The target is a NIPSNAP family protein from Actinomycetes.

Target sequence: MITCVVDYTIDAAKVAEFERFAQRWIELVNEHGGTHHGYFLPSEGASDKALALFSFPSLAAYEEYRQLFGVHPDFVAADKIRDDSGCVLRYERSFMRPLLPD

Starting nanobody, numbered sequentially along the chain: QVQLVESGGGLAQAGGSLRLSCAASGRTSSINGMAWFRQPPGKEREFVAAGILSNGKTYYADSVKGRFTISRDNAKNTVYLQMNSLKPEDTAVYYCAAFILDPGGTFDYTTYWGQGTQVTVSS

A model of the two together, with the target as the first chain:
């Protein structure tokens, strides 16, 4: 199992739009072979940072999932939320080995 | 860079057929998927059909499922849209799109668009 950590810089004036984008992506990951662990939004501290964590059985499984980006209509519709609003300014991905509690 | 040229649009009668073509040139080896979108008069551009080049999976909007077929010729870097059982509601400008996965950019993919081809279906 491998966990993807997405570190977002968002437009702090557009958190509501980012939440709609995030909710759709939670559903998409869960529907397409992954397990989404949630989005974590600004509360105290930086007003423009968010995190998302999700897992796939392997990096090969993630690479197959990624083939849907830009092509599958549900993924295109989810990305339209981001693209129309400009809520995501940039992001970085890291792939990590999970160590989960028993 | 990818350039897309659509052809095959025109006038059709309801119940008729048309076949659209989209020829890709430039850095075509980087294309992950190709799609057709359409913009009906006075409406936003909407998804029609798409295909993933690496595995051949295809996706269709509900409104065209069973009537339209997306296909490709890899030797010619060309994608097709076979449109059967045409309806007046299919009248639109049809746009070809190509998607390249972005390994390290701000977004997961970049979209290239063609100029569009008009399809008109009379009743």
């Amino acid at each position: 199992m491998i966990t993807c950590v997405v570190d977002y810089t968002i437009d702090a004036a557009k958190v509501a739009e980012f939440e709609r984008f995030a909710q759709r992506w939670i559903e998409l990951v869960n529907e397409h072979g992954g397990t989404h662990h949630g989005y974590f939004l600004p509360s105290e501290g930086a007003s423009d940072k968010a995190l998302a964590l999700f897992s796939f059985p392997s990096l090969a499984a993630y690479e197959e999932y990624r083939q849907l980006f830009g092509v599958h209509p549900d993924f295109v519709a989810a990305d339209k939320i981001r693209d129309d609003s400009g809520c995501v300014l940039r992001y970085e991905r890291s792939f990590m080995r999970p160590l989960l509690p028993d | 860079q990818v350039q897309l040229v659509e052809s095959g649009g025109g006038l059709a009668q309801a119940g008729g057929s048309l076949r659209l073509s989209c020829a890709a040139s430039g850095r075509t080896s980087s294309i992950n998927g190709m799609a057709w979108f359409r913009q009906p008069p006075g409406k936003e551009r909407e998804f029609v059909a798409a295909g993933i080049l690496s595995n051949g999976k295809t996706y269709y909007a509900d409104s065209v499922k069973g009537r339209f077929t997306i296909s490709r010729d890899n030797a010619k870097n060309t994608v097709y849209l076979q449109m059967n059982s045409l309806k007046p509601e299919d009248t639109a400008v049809y746009y070809c799109a190509a998607f390249i996965l972005d390994p390290g950019g701000t977004f997961d993919y970049t979209t290239y668009w063609g100029q569009g081809t008009q399809v008109t279906v009379s009743s």

All structures and binding effects here are computed estimates, which only experiments could confirm.

Trial 1 tests Gly33→Pro in the binder's CDR1, and predicted affinity is severely compromised. Gly33 lightly touches the target's Val71, and with proline the binder has no reliable placement. Proline adds bulk and restricts the backbone, so this position probably needs glycine's small size or its flexibility. The starting design remains the parent, the design on which the next replacement is made.

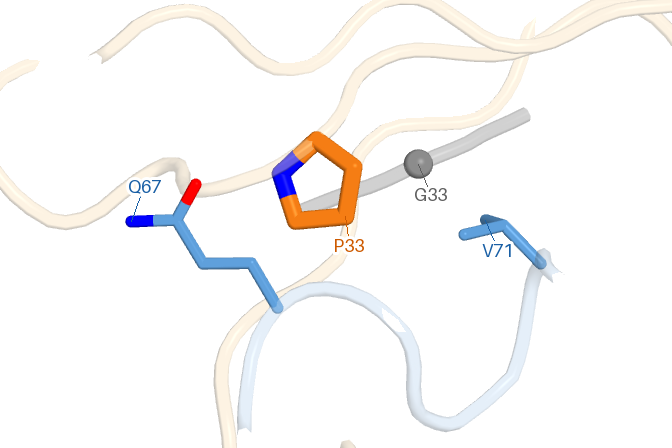
Gly33→Pro beside target Gln67 and Val71, with the old residue in gray, the new in orange and the target's residues in blue. In every panel, a dashed line is a polar contact in that particular model; the description keeps to bonds found in a majority of the models.

In trial 2, there is reason to expect that Asn32→Tyr + Ala50→Tyr + Ile52→Tyr makes binding much weaker. In the parent, Asn32 of CDR1 hydrogen-bonds to the backbone of target Gln67. In CDR2, Ala50 and Ile52 both rest against target Val71, and Ile52 also meets that glutamine. The variant cannot be placed with confidence. Three large rings may overcrowd this patch, though none can be blamed individually.

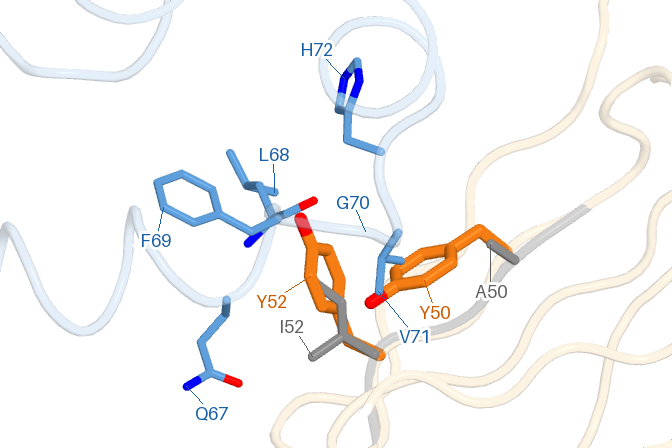
Ile52→Tyr and Ala50→Tyr, laid onto the parent's pose beside target residues Gln67 to His72.

In trial 3, the predicted affinity conferred by Thr111→Lys exceeds that of the parent. Thr111, in CDR3, has no stable contact with the target, whereas lysine just reaches target Asp83. Attraction between opposite charges is a plausible reason, since it does not require tight packing. The binder's Tyr109 stops packing against target Asp79, but the net effect is favorable, and Lys111 is carried forward.

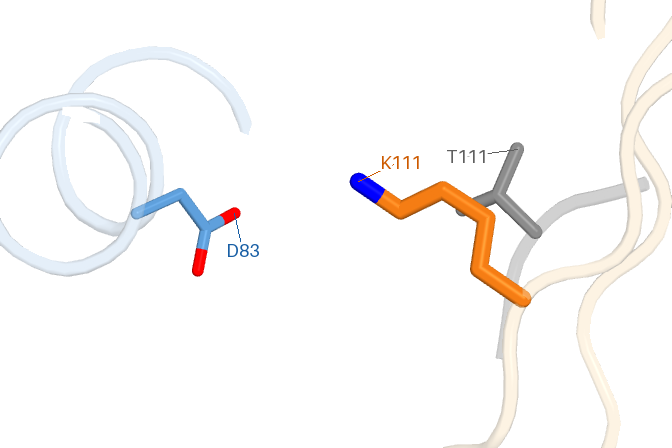
Thr111→Lys with target Asp83.

Trial 4 makes Ala50→Ile + Gly51→Trp + Asn55→Gln in CDR2, and modelled affinity is badly compromised. The parent's Ala50 lies against target Val71, Gly51 grazes the same valine, and Asn55 grazes target Gln67. No dependable complex emerges for the variant. As in trial 2, the likely difficulty is too much bulk around the valine.

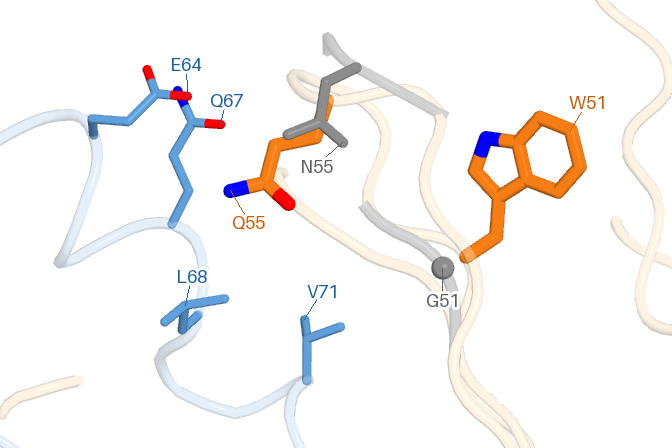
Asn55→Gln and Gly51→Trp, laid onto the parent's pose near target Glu64, Gln67, Leu68 and Val71.

In trial 5, Leu101→Tyr + Asp102→Pro + Thr106→Lys in CDR3 is expected to weaken binding. Leu101 packs against target Arg66 and Gln67; tyrosine gives up the arginine contact but hydrogen-bonds to the target backbone at Gln67 and Phe69. Proline loses the backbone hydrogen bond that Asp102 makes to target Arg66, and Lys106 only brushes target Tyr91 and Arg93. New hydrogen bonds need not be a net gain when other contacts disappear, and the parent stays.

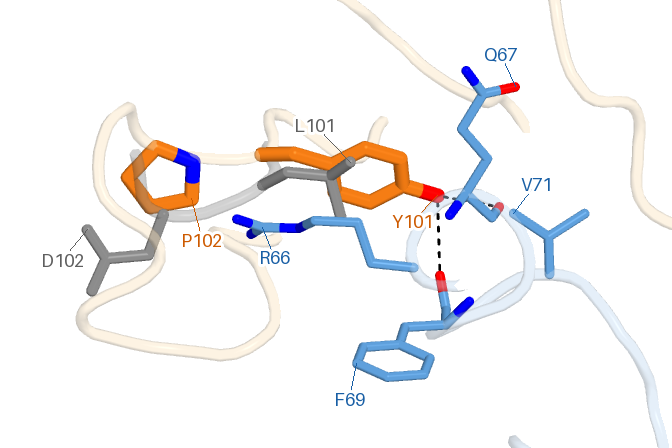
Leu101→Tyr and Asp102→Pro with target Arg66, Gln67, Phe69 and Val71.

In trial 6, the computed affinity of Ser54→Ile + Asn55→Gly + Phe107→Arg trails that of the parent. Ser54 in CDR2 hydrogen-bonds to target Gln67, Asn55 sits at the edge of that contact, and Phe107 in CDR3 leans on target Tyr91. The variant's placement is uncertain, so any explanation rests on chemistry. An isoleucine side chain cannot hydrogen-bond, and arginine may be unwelcome near the target's own Arg66 and Arg93.

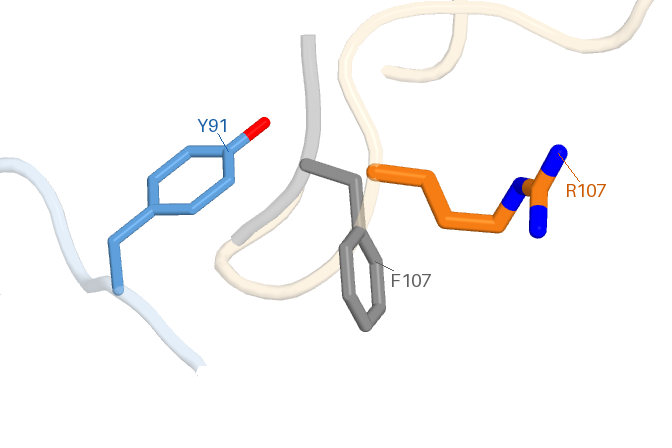
Phe107→Arg with target Tyr91.

Trial 7 makes Phe99→Ile + Gly105→Pro + Thr106→Tyr in CDR3, and predicted affinity is greatly improved. Phe99 packs against target Gly70, while isoleucine reaches target Val71 as well. Positions 105 and 106, previously in only glancing contact, now both rest on target Glu92, and Pro105 makes a backbone-to-backbone hydrogen bond with target Arg93.

Unchanged neighbors gain backbone hydrogen bonds too: Gly104 and Phe107 to target Arg93, and Asp108 to target Arg66. Proline may hold the loop in a shape that suits these arginines, although the three replacements cannot be credited separately. All three enter the parent.

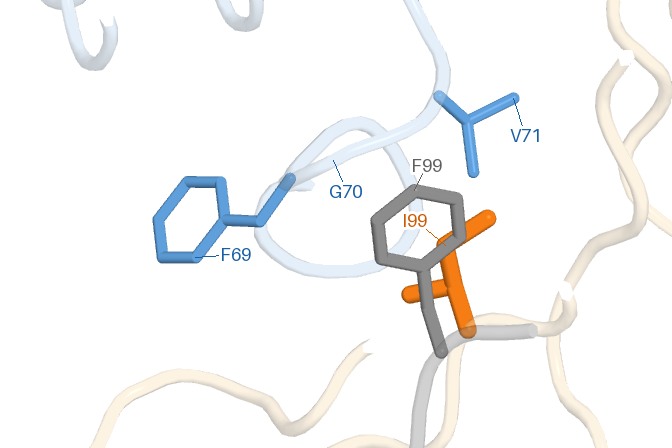
Phe99→Ile with target Phe69, Gly70 and Val71.

In trial 8, there is reason to expect that Ile100→Val + Asp102→Ser + Pro103→Gln makes binding weaker. Little changes at these CDR3 sites: position 100 still has no lasting contact, 102 keeps its backbone bond to target Arg66, and 103 still skims that arginine. Further along, however, Gly104 and Pro105 lose their bonds to target Arg93, and Pro105 leaves target Glu92. The replacements may disturb the loop's shape, and they are dropped.

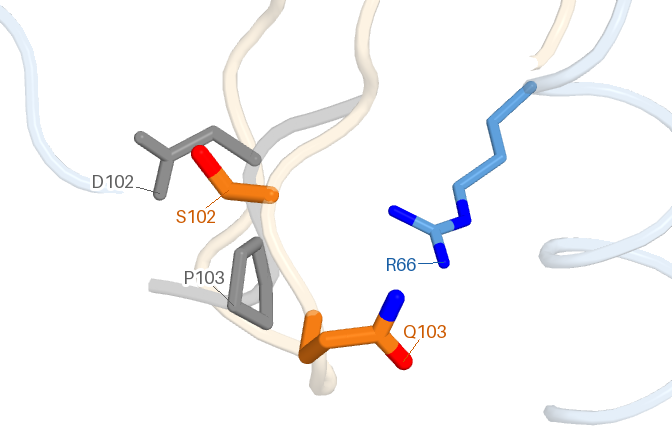
Asp102→Ser and Pro103→Gln with target Arg66.

Trial 9 makes Gly104→Ser + Pro105→Ser + Tyr106→Thr, and computed affinity is compromised. This stretch of CDR3 lets go of target Glu92 and Arg93, leaving Thr106 in faint contact with target Leu89, Arg90 and Tyr91. The binder's Phe107 trades its bond to target Arg93 for contacts with target Arg82, Val88 and Tyr91, while Asp102 and Asp108 lose backbone bonds to target Arg66 and Tyr91, respectively. The loop appears to settle into a less favorable arrangement.

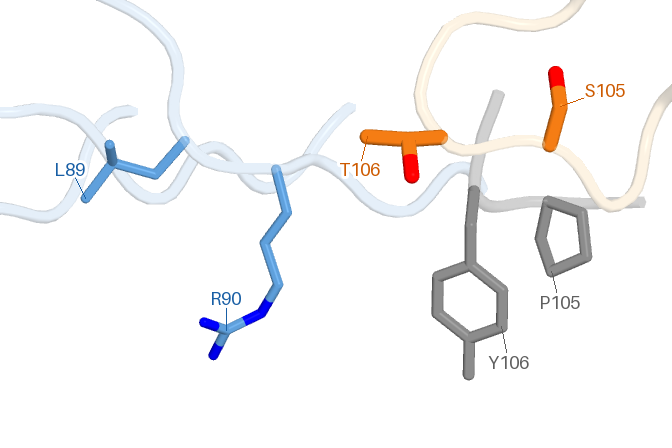
Tyr106→Thr and Pro105→Ser near target Leu89 and Arg90, with the parent laid onto the new pose.

In trial 10, the predicted affinity conferred by Phe107→Glu roughly equals that of the parent. Both residues bond to target Arg93 through their backbone, which may explain why such different side chains are tolerated. The binder's Asp102 gains a backbone bond to the same arginine without a clear benefit, and the parent keeps Phe107.

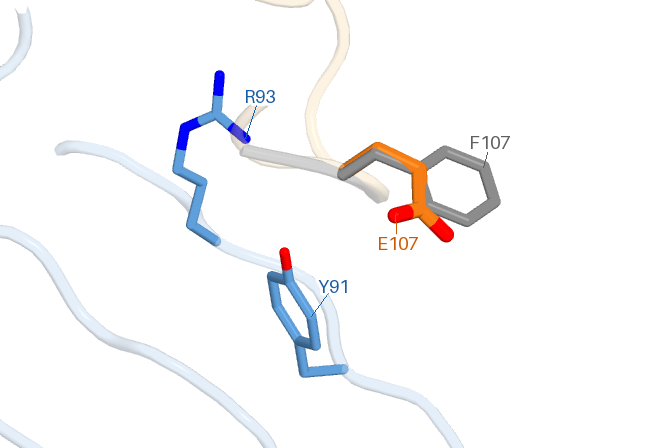
Phe107→Glu with target Tyr91 and Arg93.

Trial 11 tests Leu53→Ile in CDR2, and modelled affinity is essentially unaltered. Although its neighbors Ile52 and Ser54 engage the target, position 53 makes no stable contact with either side chain. Exchanging similar hydrophobic residues here presumably leaves the interface alone. Leu53 stays.

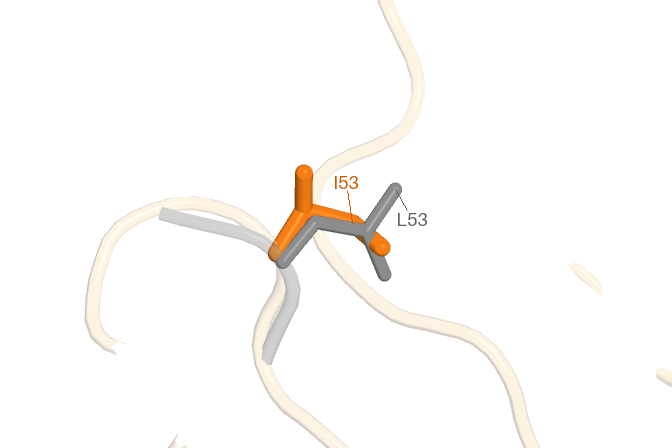
Leu53→Ile, with no target residue near enough to be drawn.

In trial 12, Gly33→Met + Tyr59→Thr + Tyr106→His is expected to make binding far weaker. In the parent, Gly33 lies next to target Val71, Tyr59 of CDR2 covers target Val71, His72 and Pro73, and Tyr106 rests on target Glu92. With all three CDRs changed, no trustworthy binding arrangement remains. Crowding at 33 would agree with trial 1, but losing the broad ring at 59 could also matter.

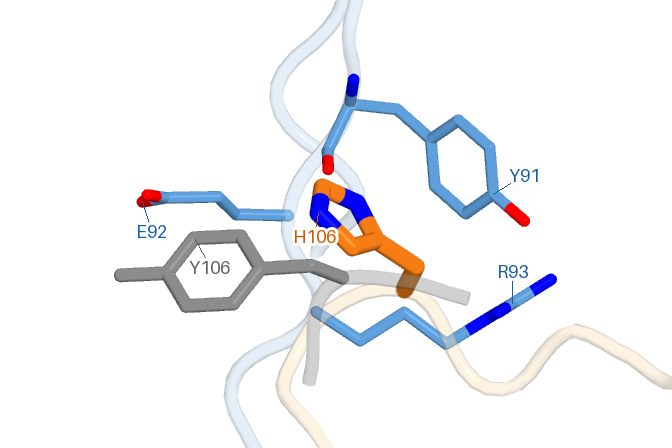
Tyr106→His with target Tyr91, Glu92 and Arg93.

In trial 13, the computed affinity of Asn55→Ser + Gly104→Glu + Asp108→Val falls far behind that of the parent. Asp108 forms a salt bridge with target Arg93, hydrogen-bonds to target Arg66 and Tyr91, and packs against target Phe69 and Tyr91. Valine, uncharged and nonpolar, keeps only the packing on the tyrosine.

Ser55 loses a slight touch on target Gln67, positions 104 and 105 lose their bonds to target Arg93, and Pro105 and Tyr106 leave target Glu92. New packing on target Arg93 and Asp79 does not compensate. Removing the aspartate is a likely cause, though it is not tested alone.

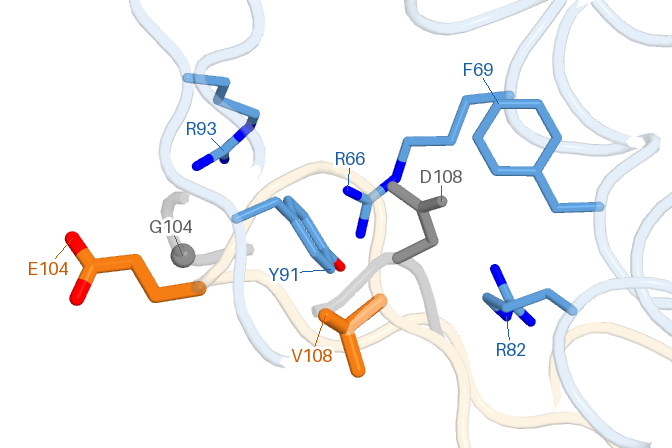
Asp108→Val and Gly104→Glu with target Arg66, Phe69, Arg82, Tyr91 and Arg93.

Trial 14 makes Asn32→Lys + Tyr59→Phe + Leu101→Phe, and predicted affinity is compromised. Phe59 preserves the packing on target Val71, His72 and Pro73, and Phe101 preserves that on target Arg66 and Gln67. Lys32, however, loses the asparagine's hydrogen bond to the backbone of target Gln67. That is the evident loss, although a ring at 101 also accompanies the decline in trial 5.

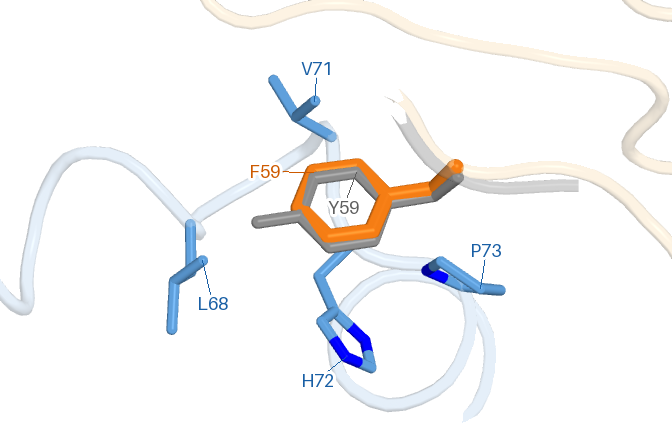
Tyr59→Phe with target Leu68, Val71, His72 and Pro73.

In trial 15, there is reason to expect that Gly33→Ser + Asp102→Gly + Phe107→Arg makes binding much weaker. Ser33 presses on target Val71, while the binder's Ile52 loses its contact there. Gly102 keeps the backbone bond to target Arg66, but Arg107 loses the one to target Arg93. Tyr59 and Pro105 gain packing on target Leu68 and Arg93, respectively, without rescuing the design. Both crowding at 33 and charge repulsion at 107 would fit earlier trials.

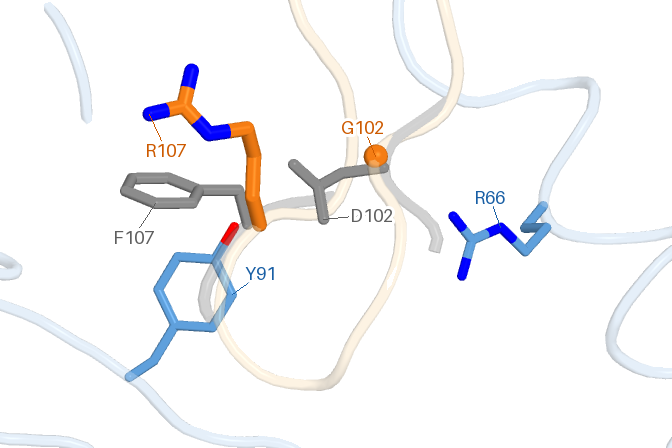
Phe107→Arg and Asp102→Gly with target Arg66 and Tyr91.

In trial 16, the modelled affinity conferred by Ile100→Val is about equal to that of the parent. Neither residue holds a contact with the target, and Ile100 is retained. This isolates one replacement from trial 8 and suggests that the loss there comes from the other two, or from the combination.

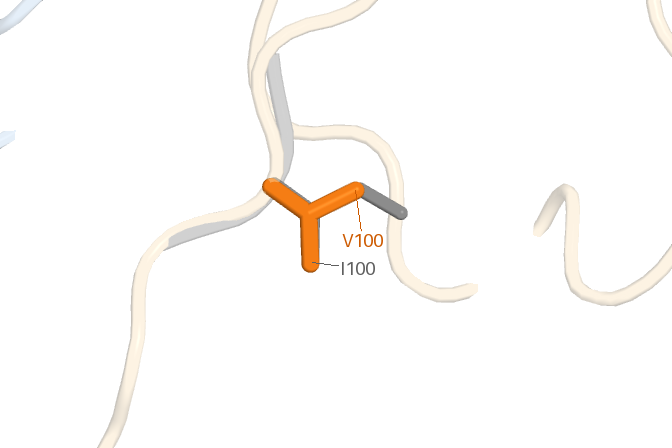
Ile100→Val, with no target residue close enough to show.

Trial 17 makes Asp102→Ser + Gly104→Ser + Phe107→Glu, and predicted affinity is improved. All three positions keep their backbone bonds, 102 to target Arg66 and the others to target Arg93, while Pro105 stops packing against target Glu92. These contacts do not explain the gain. Glutamate may suit the nearby arginines, but alone it makes little difference in trial 10. The set is carried forward. Ser102 is thus acceptable in this setting, which points tentatively to Pro103→Gln as the difficulty in trial 8.

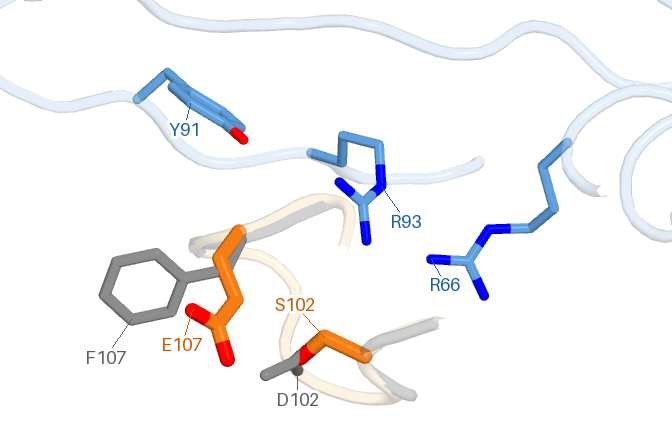
Phe107→Glu and Asp102→Ser with target Arg66, Tyr91 and Arg93.

In trial 18, Ile99→Thr is expected to make binding neither appreciably stronger nor weaker. Threonine, branched like isoleucine, keeps the packing on target Gly70 and Val71 and adds a hydrogen bond to the glycine's backbone. The binder's Lys111 also gains a bond and packing there, but Tyr59 loses contact with target Val71. The changes may offset one another, and Ile99 stays.

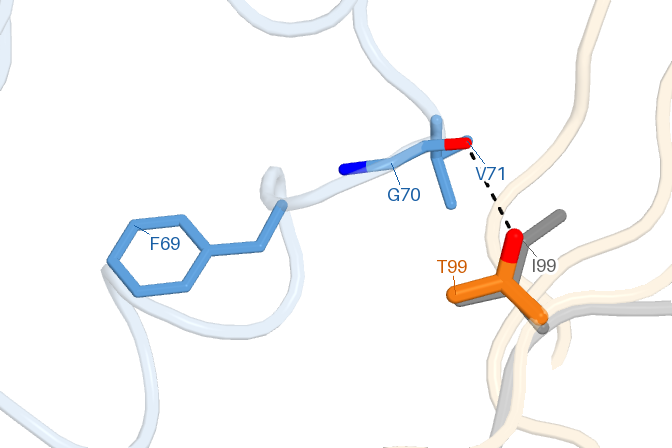
Ile99→Thr with target Phe69, Gly70 and Val71.

The best design overall is that of trial 17, carrying Phe99→Ile + Asp102→Ser + Gly104→Ser + Gly105→Pro + Thr106→Tyr + Phe107→Glu + Thr111→Lys. Its interface is modelled with confidence, and it is predicted to bind far better than the starting nanobody.

Final sequence: QVQLVESGGGLAQAGGSLRLSCAASGRTSSINGMAWFRQPPGKEREFVAAGILSNGKTYYADSVKGRFTISRDNAKNTVYLQMNSLKPEDTAVYYCAAIILSPSPYEDYTKYWGQGTQVTVSS

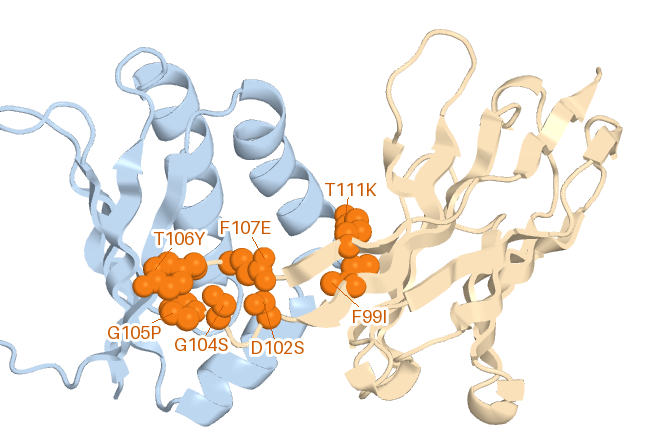
The final complex, with the target in pale blue, the binder in pale orange and the side chains that differ from the start as orange spheres.

The predictions favor a binder that fits closely around the target's loop from Phe69 to His72 and the helical residues beside it. On the binder, this means small residues at 33, 50 and 51, aliphatic side chains at 52 and 101, isoleucine or threonine at 99, and aromatic rings at 59 and 109. The short polar side chains of Asn32 and Ser54 supply hydrogen bonds to target Gln67. In the framework, Phe37, Phe47 and Glu44 meet target Val76, Pro73 and Lys80, respectively, though these three, like Tyr109, are never varied.

Along the target's strand from Tyr91 to Arg93, and at its Arg66, the predictions favor a CDR3 that offers backbone hydrogen bonds. The preferred loop has prolines at 103 and 105, tyrosine at 106, aspartate at 108 for the salt bridge, and serines at 102 and 104 together with glutamate at 107. Lysine at 111, near target Asp83, is the only gain traced to a single replacement, and proline at 33 the only loss. The combined replacements suggest also avoiding other added bulk around target Val71, rings at 101, positive charge at 106 or 107, and removal of Asp108 or either CDR3 proline.